Side-chain swaps in a minibinder against a TfoX N-terminal domain protein

The starting design is an 82-residue minibinder that lays its beta strands against the helices of a TfoX N-terminal domain-containing protein from Microbacteriaceae. All structures and outcomes here are expectations from structure prediction, and real binding may differ.

Target: MVSSVAATESYENLAVLMRDEEGVAVTGDGLTVHGTVFAFLDGDDLVVELPAARGADLQERGIARAHAAEGSPARDWVRVDDQQLWPELAGEAHTFVGEPAVGGDS

Starting design: SLLATIRIKSLEEFKRKFPDYSPIFKGMYRGTVRDEDGNEYNVIYKPRVGRAYVFLDRRAPGSTASPEEMERRVRRILRRRQ

In silico complex, binder last:
């Protein structure tokens, strides 16, 4: 999928913002925390992994759309095209993916 | 792209320079700057690391300011905000 110039620039700005957060690396596969992707650009969407309830809430409010992720059916990815929301949602995804699971099944 | 990284010593200083700031998840804060040409900038402040990141939001019609000029203008404007 081809990304617009505007989406690419906004994603590069996001990467600058996120790369000094704990454990973050910018890779060809996306933004990673301790080696695990938590956000990436696909077309004009930022794709982020969030807790299932949060992702569902964003979808109900029309803020995000479902993303079909191969090979990881237990992970809840959503698509967001509102670039103004990218820093907040990437921050949420960074926290969620970067924290060890404790007693929970997802 | 990133125009500048600016040190801001505290959230109190950021709030004084940006009285209409907006909070972002997990301790990030957004403020805005407008320069003499009408260029608009987003400033994202992270208190945890004491840094504000300056991005061009919208180039004013007819502005020919270079990224280096834009950085100088934003630094000057923020220095004058007390």
């Amino acid at each position: 999928m081809v990304s617009s110039v505007a989406a690419t620039e906004s994603y590069e700005n996001l990467a600058v913002l996120m790369r000094d957060e704990e454990g973050v690396a910018v890779t060809g596969d996306g933004l990673t925390v301790h080696g695990t992707v938590f956000a990436f650009l696909d077309g004009d969407d930022l794709v982020v992994e969030l807790p299932a309830a949060r992702g569902a809430d964003l979808q109900e409010r029309g803020i995000a759309r479902a993303h079909a992720a191969e090979g990881s059916p237990a992970r809840d990815w959503v698509r967001v095209d509102d670039q103004q929301l990218w820093p907040e949602l990437a921050g949420e995804a960074h926290t969620f993916v970067g924290e060890p699971a404790v007693g929970g099944d997802s | 792209s990133l125009l500048a990284t600016i040190r801001i010593k505290s959230l109190e200083e950021f709030k004084r320079k940006f009285p209409d700031y907006s909070p972002i998840f997990k301790g990030m804060y957004r403020g805005t700057v407008r320069d003499e040409d009408g260029n608009e900038y987003n400033v994202i402040y992270k208190p945890r690391v004491g840094r504000a990141y300056v991005f061009l939001d919208r180039r004013a019609p007819g502005s020919t300011a270079s990224p280096e000029e834009m950085e100088r203008r934003v630094r000057r404007i923020l220095r004058r905000r007390q």

On one side of the site, binder Met28, Ile44, Lys46 and Tyr53 gather around target Leu17, with binder Leu2 and Phe55 against target Val16 and Asn13, respectively. Binder Lys46 and Arg48 reach an acidic target loop containing Asp20 and Glu21. On the other side, binder Ile24 and Phe25 meet the target helix bearing Glu88, and binder Arg30 hydrogen-bonds to the backbone of target Gln84. Each mutant is made from, and compared with, the best design so far, called the parent. All swaps are in the binder.

1. What does F25R do, given that Phe25, on the second strand, rests against target Glu88, Gly91 and Glu92? Result: The mutant is expected to be a stronger binder and becomes the parent. Arg25 lies against target Gly91 and hydrogen-bonds to its backbone and to Thr95. A long, positive side chain probably suits this acidic helix better than a nonpolar ring.

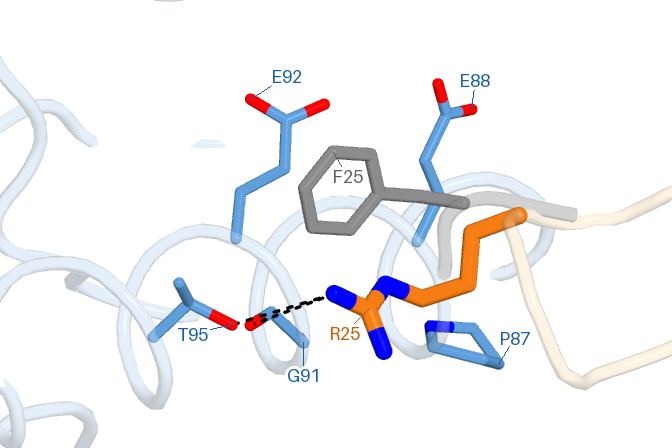
F25R near target Glu88, Gly91, Glu92 and Thr95, with the old side chain gray, the new one orange and target residues blue. In every panel, a dashed line is a polar contact in that particular model; a bond that most other predictions lack is treated as absent in the text.

2. What about R25Q/I44R, where Arg25 bonds to target Gly91 and Thr95, and Ile44, on the fourth strand, touches target Leu17? Result: A much weaker binder is expected, and the model cannot place it reliably. Losing the charge at 25 or pushing one against a leucine could each be responsible.

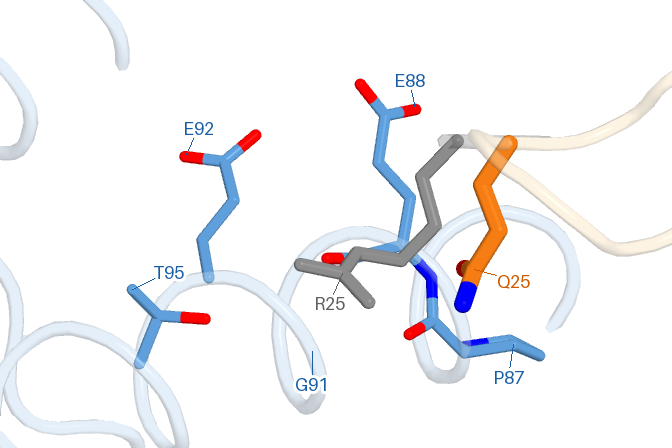
R25Q near target Glu88, Gly91 and Thr95.

3. How does I44L fare, exchanging the isoleucine against target Leu17 for its isomer? Result: This mutant is expected to bind far more weakly, with no dependable docked position. Both residues are nonpolar, so shape probably matters: isoleucine branches next to the backbone, which suits strands and fills space differently.

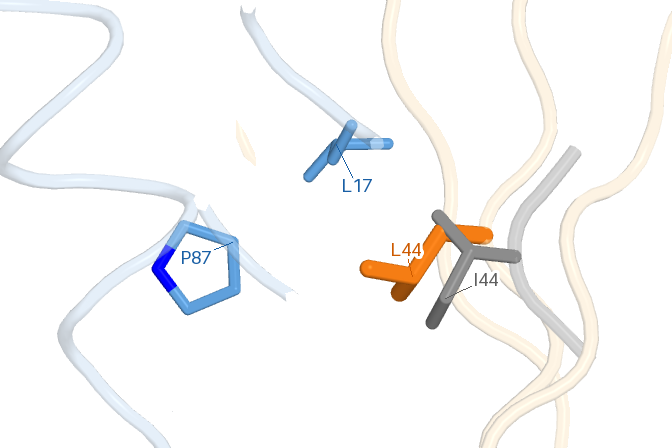
I44L near target Leu17 and Pro87.

4. What follows from R25E/K46A? Arg25 bonds to target Gly91 and Thr95, while Lys46 bonds to the backbone of target Leu17 and forms salt bridges with Asp20 and Glu21. Result: The expectation is a much weaker binder, without a settled pose. Both swaps make the binder less positive opposite acidic surfaces, a plausible cause, though their effects cannot be separated.

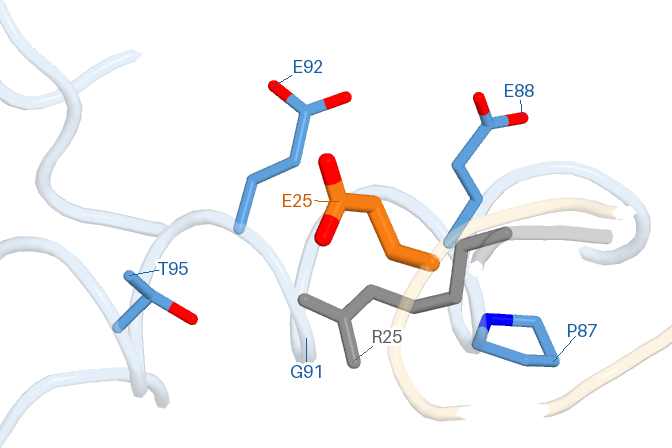
R25E near target Glu88, Gly91, Glu92 and Thr95.

5. What happens with F55D, where the fifth-strand ring lies against target Asn13 and Leu17? Result: The mutant is expected to be a weaker binder. Asp55 hydrogen-bonds to target Asn13 but leaves Leu17. Elsewhere, binder Leu2 takes over Ser1's backbone bond to target Asn13, and binder Ile44 replaces Ile24 against target Pro87. The new polar contact apparently cannot make up for the ring's fit.

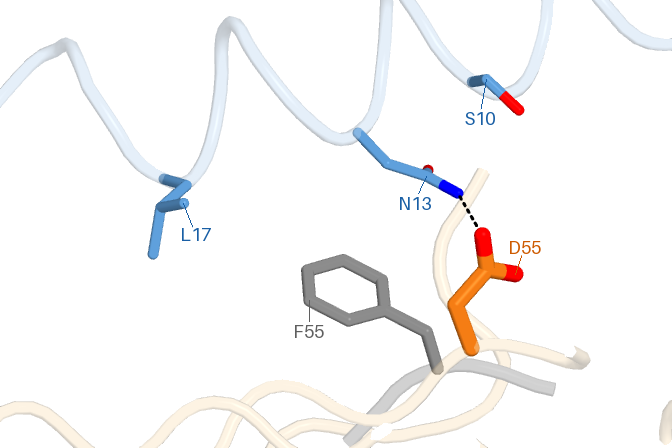
F55D near target Ser10, Asn13 and Leu17.

6. And R30I/F55S, when Arg30 only grazes target Gln84 in this parent and Phe55 covers target Asn13 and Leu17? Result: Far weaker binding is expected, and no trustworthy complex emerges. Losing the ring may contribute, as in mutant 5, but the swap at 30 could matter too.

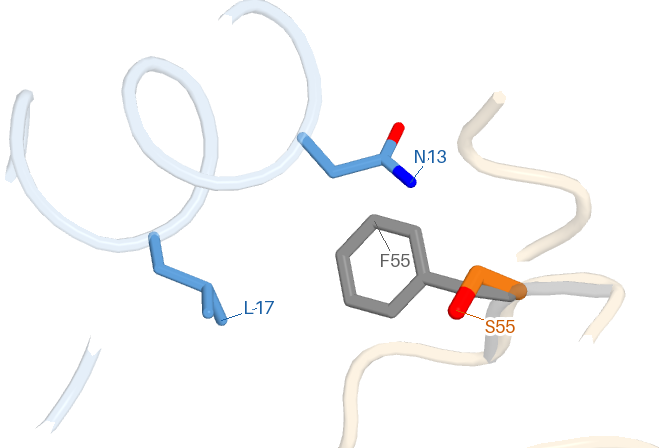
F55S near target Asn13 and Leu17, with the mutant laid onto the parent's pose.

7. What does R30T do alone, at that third-strand position brushing target Gln84? Result: It is expected to give a much weaker binder. Thr30 makes no lasting target contact, binder Asp57 bonds to target Gln84, and the contacts at target Asn13 and Pro87 change hands as in mutant 5. So slight an original contact hardly explains the loss; Arg30 may support the binder's fold or positioning.

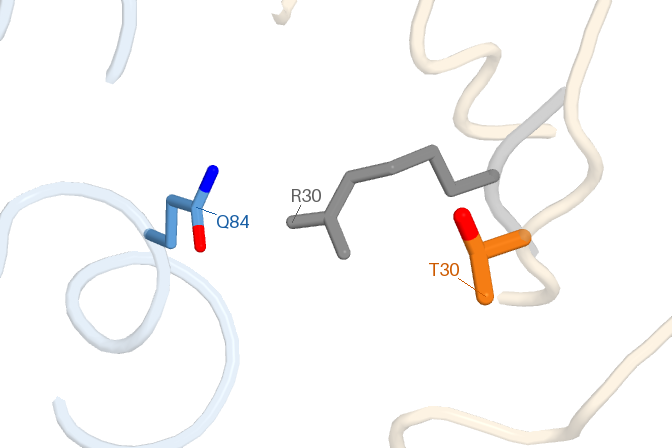
R30T near target Gln84.

8. What comes of I24H, where Ile24 sits against target Pro87 and Glu88? Result: A far weaker binder is predicted, and its placement is uncertain. A flat, polar histidine probably fits against the proline ring less well than a branched hydrocarbon does.

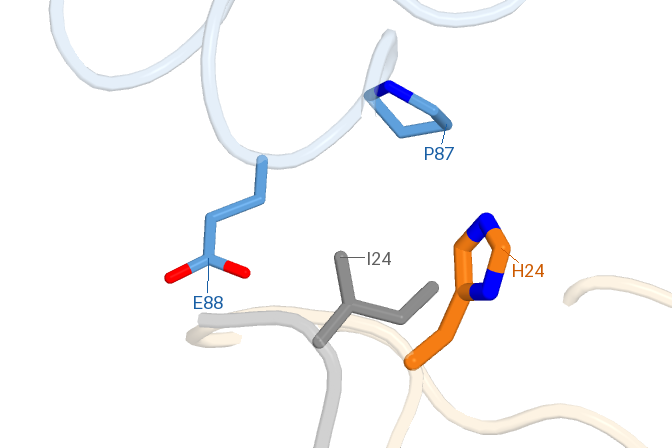
I24H near target Pro87 and Glu88.

9. How does R25Y compare, replacing the arginine that bonds to target Gly91 and Thr95? Result: The mutant is expected to be a weaker binder. Tyr25 touches target Gly91 and Glu92 and still bonds to Thr95, but the bond to Gly91's backbone disappears, as does a salt bridge from binder Arg48 to target Asp20. Reaching Thr95 seems insufficient; arginine's charge may be what counts.

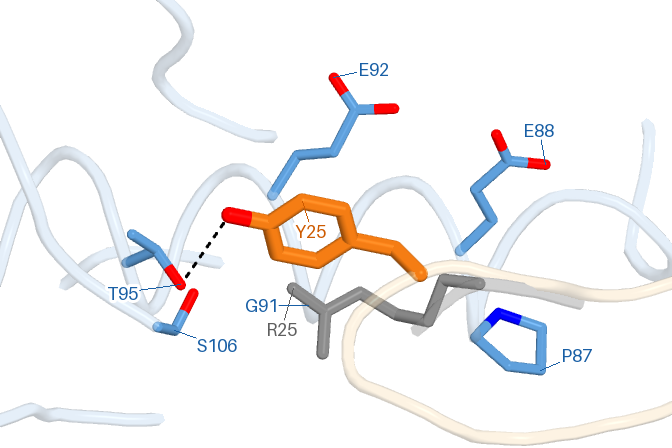
R25Y near target Glu88, Gly91, Glu92 and Thr95.

10. What should we expect of L3I/G50K, at two strand positions with no consistent hold on the target? Result: The pair is expected to make a stronger binder, and both swaps are carried forward. Neither new residue engages the target steadily, but binder Arg51 gains a salt bridge to target Asp20. Added positive charge or a steadier sheet might help, and neither swap can be credited alone.

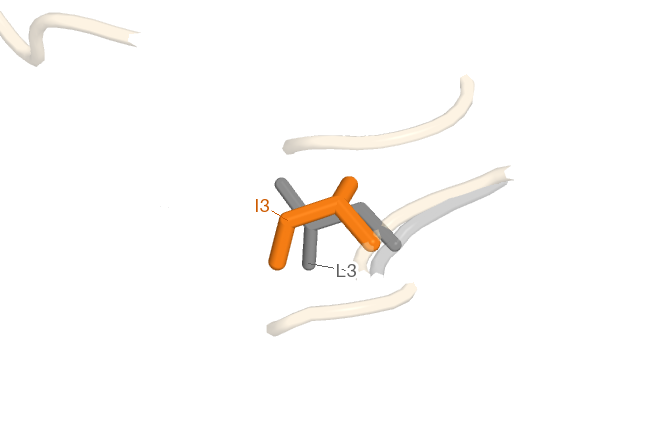
L3I, with no target residue close enough to be drawn.

11. What does V49K change, in a binder loop where Val49 just skims target Asp20? Result: A stronger binder is expected, making this the new parent. Lys49 lies along target Asp20 and hydrogen-bonds to its backbone, while binder Arg48 loses its bond to that backbone. Binder Lys46 also settles against target Leu17. Lysine's reach and charge probably suit the acidic loop.

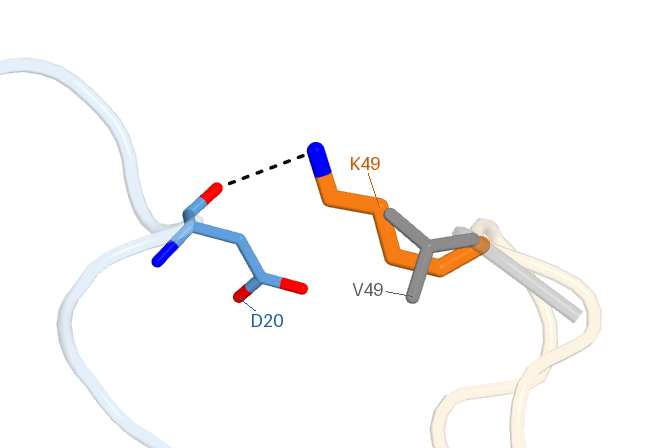
V49K near target Asp20.

12. What about P23K, at a second-strand proline that makes no regular target contact? Result: The mutant is expected to bind about as well as the parent, which is retained. Lys23 finds no steady partner either, suggesting that extra positive charge does not help everywhere.

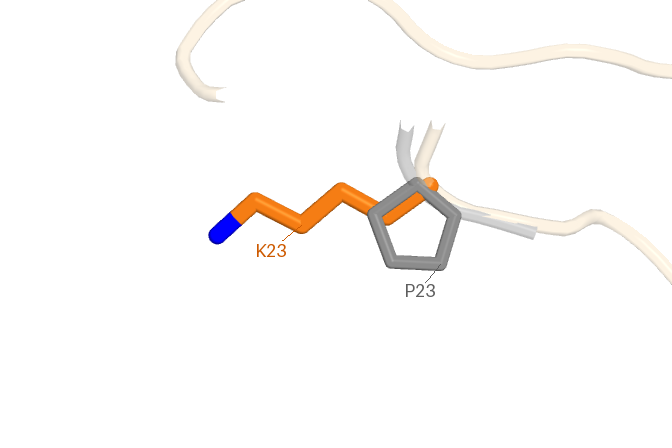
P23K, with no target residue close enough to be drawn.

13. Where does Y53H lead, given that Tyr53, on the fifth strand, covers target Val16 and Leu17 and hydrogen-bonds to Asp20? Result: The mutant is expected to be a much weaker binder. His53 only brushes those residues. The smaller ring probably lacks the reach to cover the nonpolar patch and bond to the aspartate.

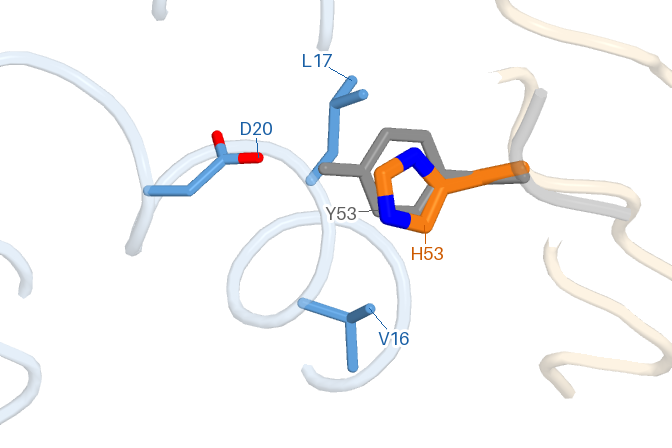
Y53H near target Val16, Leu17 and Asp20.

14. How does K46N fare, where Lys46 lies against target Leu17, bonds to its backbone and pairs with Asp20 and Glu21? Result: Expected binding is far weaker, and the model finds no convincing arrangement. Asparagine can donate hydrogen bonds but is short and neutral. This single swap suggests a need for lysine's length and charge, consistent with mutant 4.

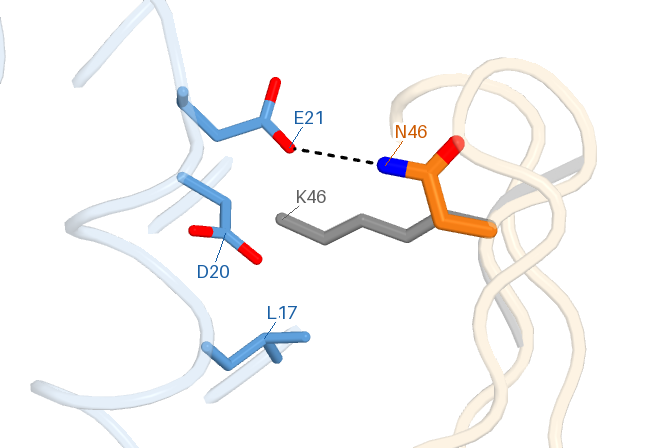
K46N near target Leu17, Asp20 and Glu21.

15. What does F55W do, with Phe55 now resting on target Asn13 and Val16? Result: We expect a much weaker binder. Trp55 touches target Asn13 and Leu17, while binder Leu2 loses target Val16 and the other contacts shift as in mutant 7. The larger ring may pry its neighbours away. Since aspartate also falls short, phenylalanine's particular size and shape seem to matter.

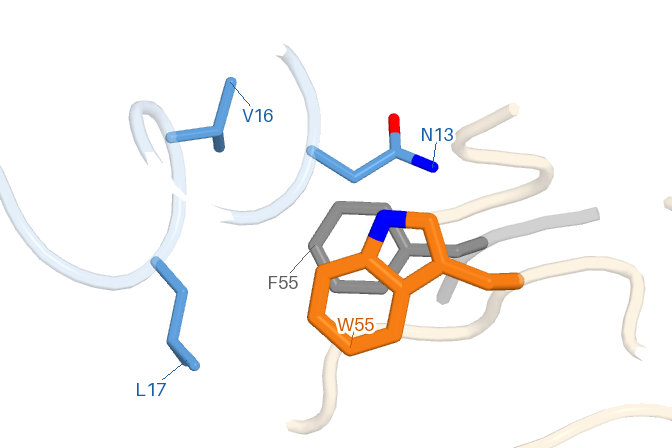
F55W near target Asn13, Val16 and Leu17.

16. And L2Y, where the first-strand leucine touches target Val16? Result: This mutant is expected to be a stronger binder and replaces the parent. Tyr2 keeps the contact with target Val16, and its backbone takes over Ser1's bond to target Asn13. Binder Ile44 gains target Pro87, while binder Tyr53 gives up target Val16. The broader ring may cover the valine better; the backbone bond is an unlikely sole cause, since it also appears in mutants 5, 7 and 15.

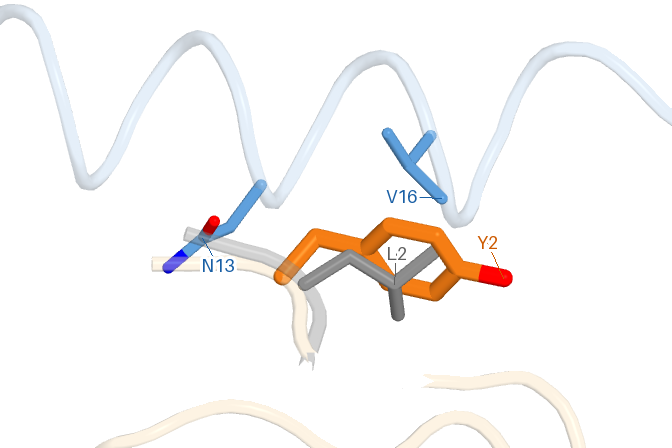
L2Y near target Asn13 and Val16.

17. What does R25Y do in this parent, where Arg25 lies against target Glu88 and Gly91 without its earlier hydrogen bonds? Result: Again the expectation is a weaker binder. Tyr25 spreads across target Glu88, Gly91, Glu92 and Thr95, and binder Lys46 adds contact with target Glu21. Wider contact does not explain that outcome, which points toward arginine's charge, although it forms no salt bridge here.

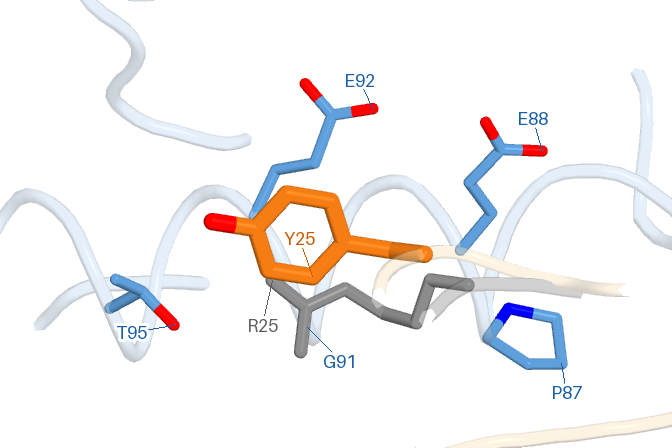
R25Y near target Glu88, Gly91, Glu92 and Thr95.

18. How does R25L compare, at the same arginine against target Glu88 and Gly91? Result: The mutant is expected to be a far weaker binder. Leu25 reaches only target Glu88, and binder Ile24 slips off target Pro87. Leucine offers neither arginine's charge nor tyrosine's reach, which may explain the larger drop.

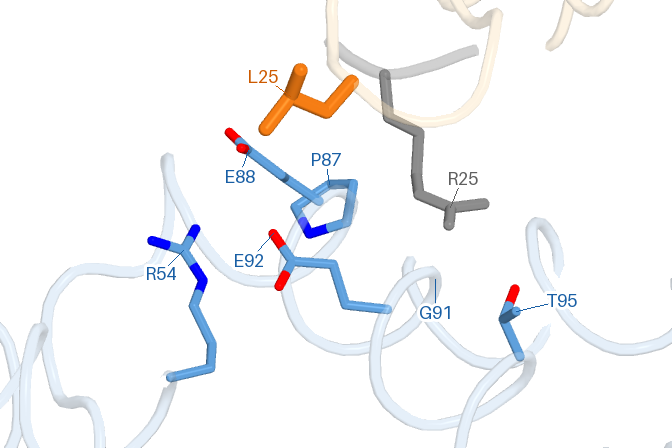
R25L near target Pro87, Glu88 and Gly91.

19. What comes of I24R/R30N, with Ile24 against target Pro87 and Glu88 and Arg30 grazing target Gln84? Result: A much weaker binder is expected. Arg24 trades those contacts for a bond to the backbone of target Gln84, Asn30 has no steady partner, and binder Phe55 loses target Val16. Either swap could be responsible, since both positions proved sensitive in mutants 7 and 8.

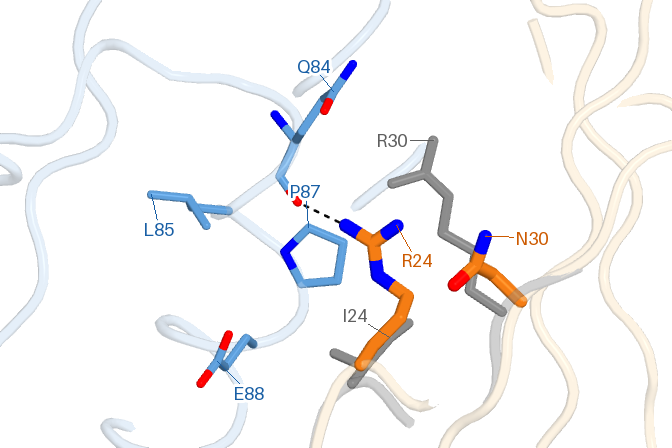
I24R/R30N near target Gln84, Pro87 and Glu88.

The best design overall is mutant 16, carrying L2Y/L3I/F25R/V49K/G50K. It is expected to be a much stronger binder than the starting design, and its interface is predicted with confidence.

Final design: SYIATIRIKSLEEFKRKFPDYSPIRKGMYRGTVRDEDGNEYNVIYKPRKKRAYVFLDRRAPGSTASPEEMERRVRRILRRRQ

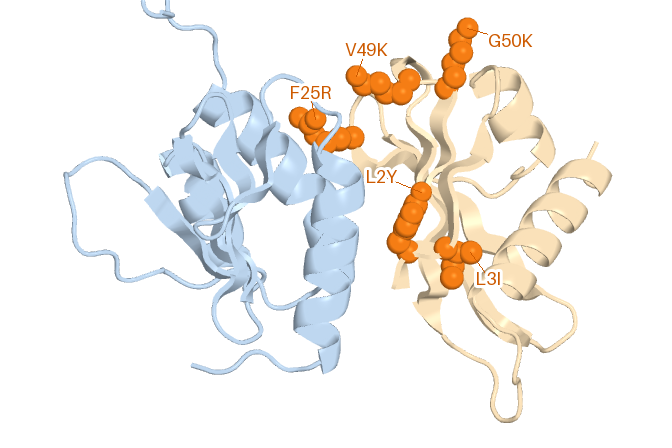
The whole final complex, with the target pale blue, the binder pale orange and side chains that differ from the start as orange spheres.

What does this target want from a binder? The predictions favor closely fitted nonpolar and aromatic side chains over target Asn13, Val16, Leu17 and Pro87: tyrosine at binder positions 2 and 53, isoleucine at 24 and 44, and phenylalanine at 55, with the untested Met28 alongside. They also favor long, positive side chains facing the acidic regions. Binder Lys46, Lys49 and Arg51 meet target Asp20, with Lys46 also reaching Glu21, and binder Arg25 faces the target helix around Glu88 and Gly91. Binder Ile3 and Lys50 are supported only as a pair, and Arg30 is worth keeping despite its slight contact.

The predictions argue against removing the charge at binder position 25 or 46, putting histidine at 24 or 53, or exchanging Phe55 for a small acid or a bulkier ring. Even leucine in place of Ile44 is strongly disfavored, while a lysine at 23, out of steady contact with the target, brings no expected gain.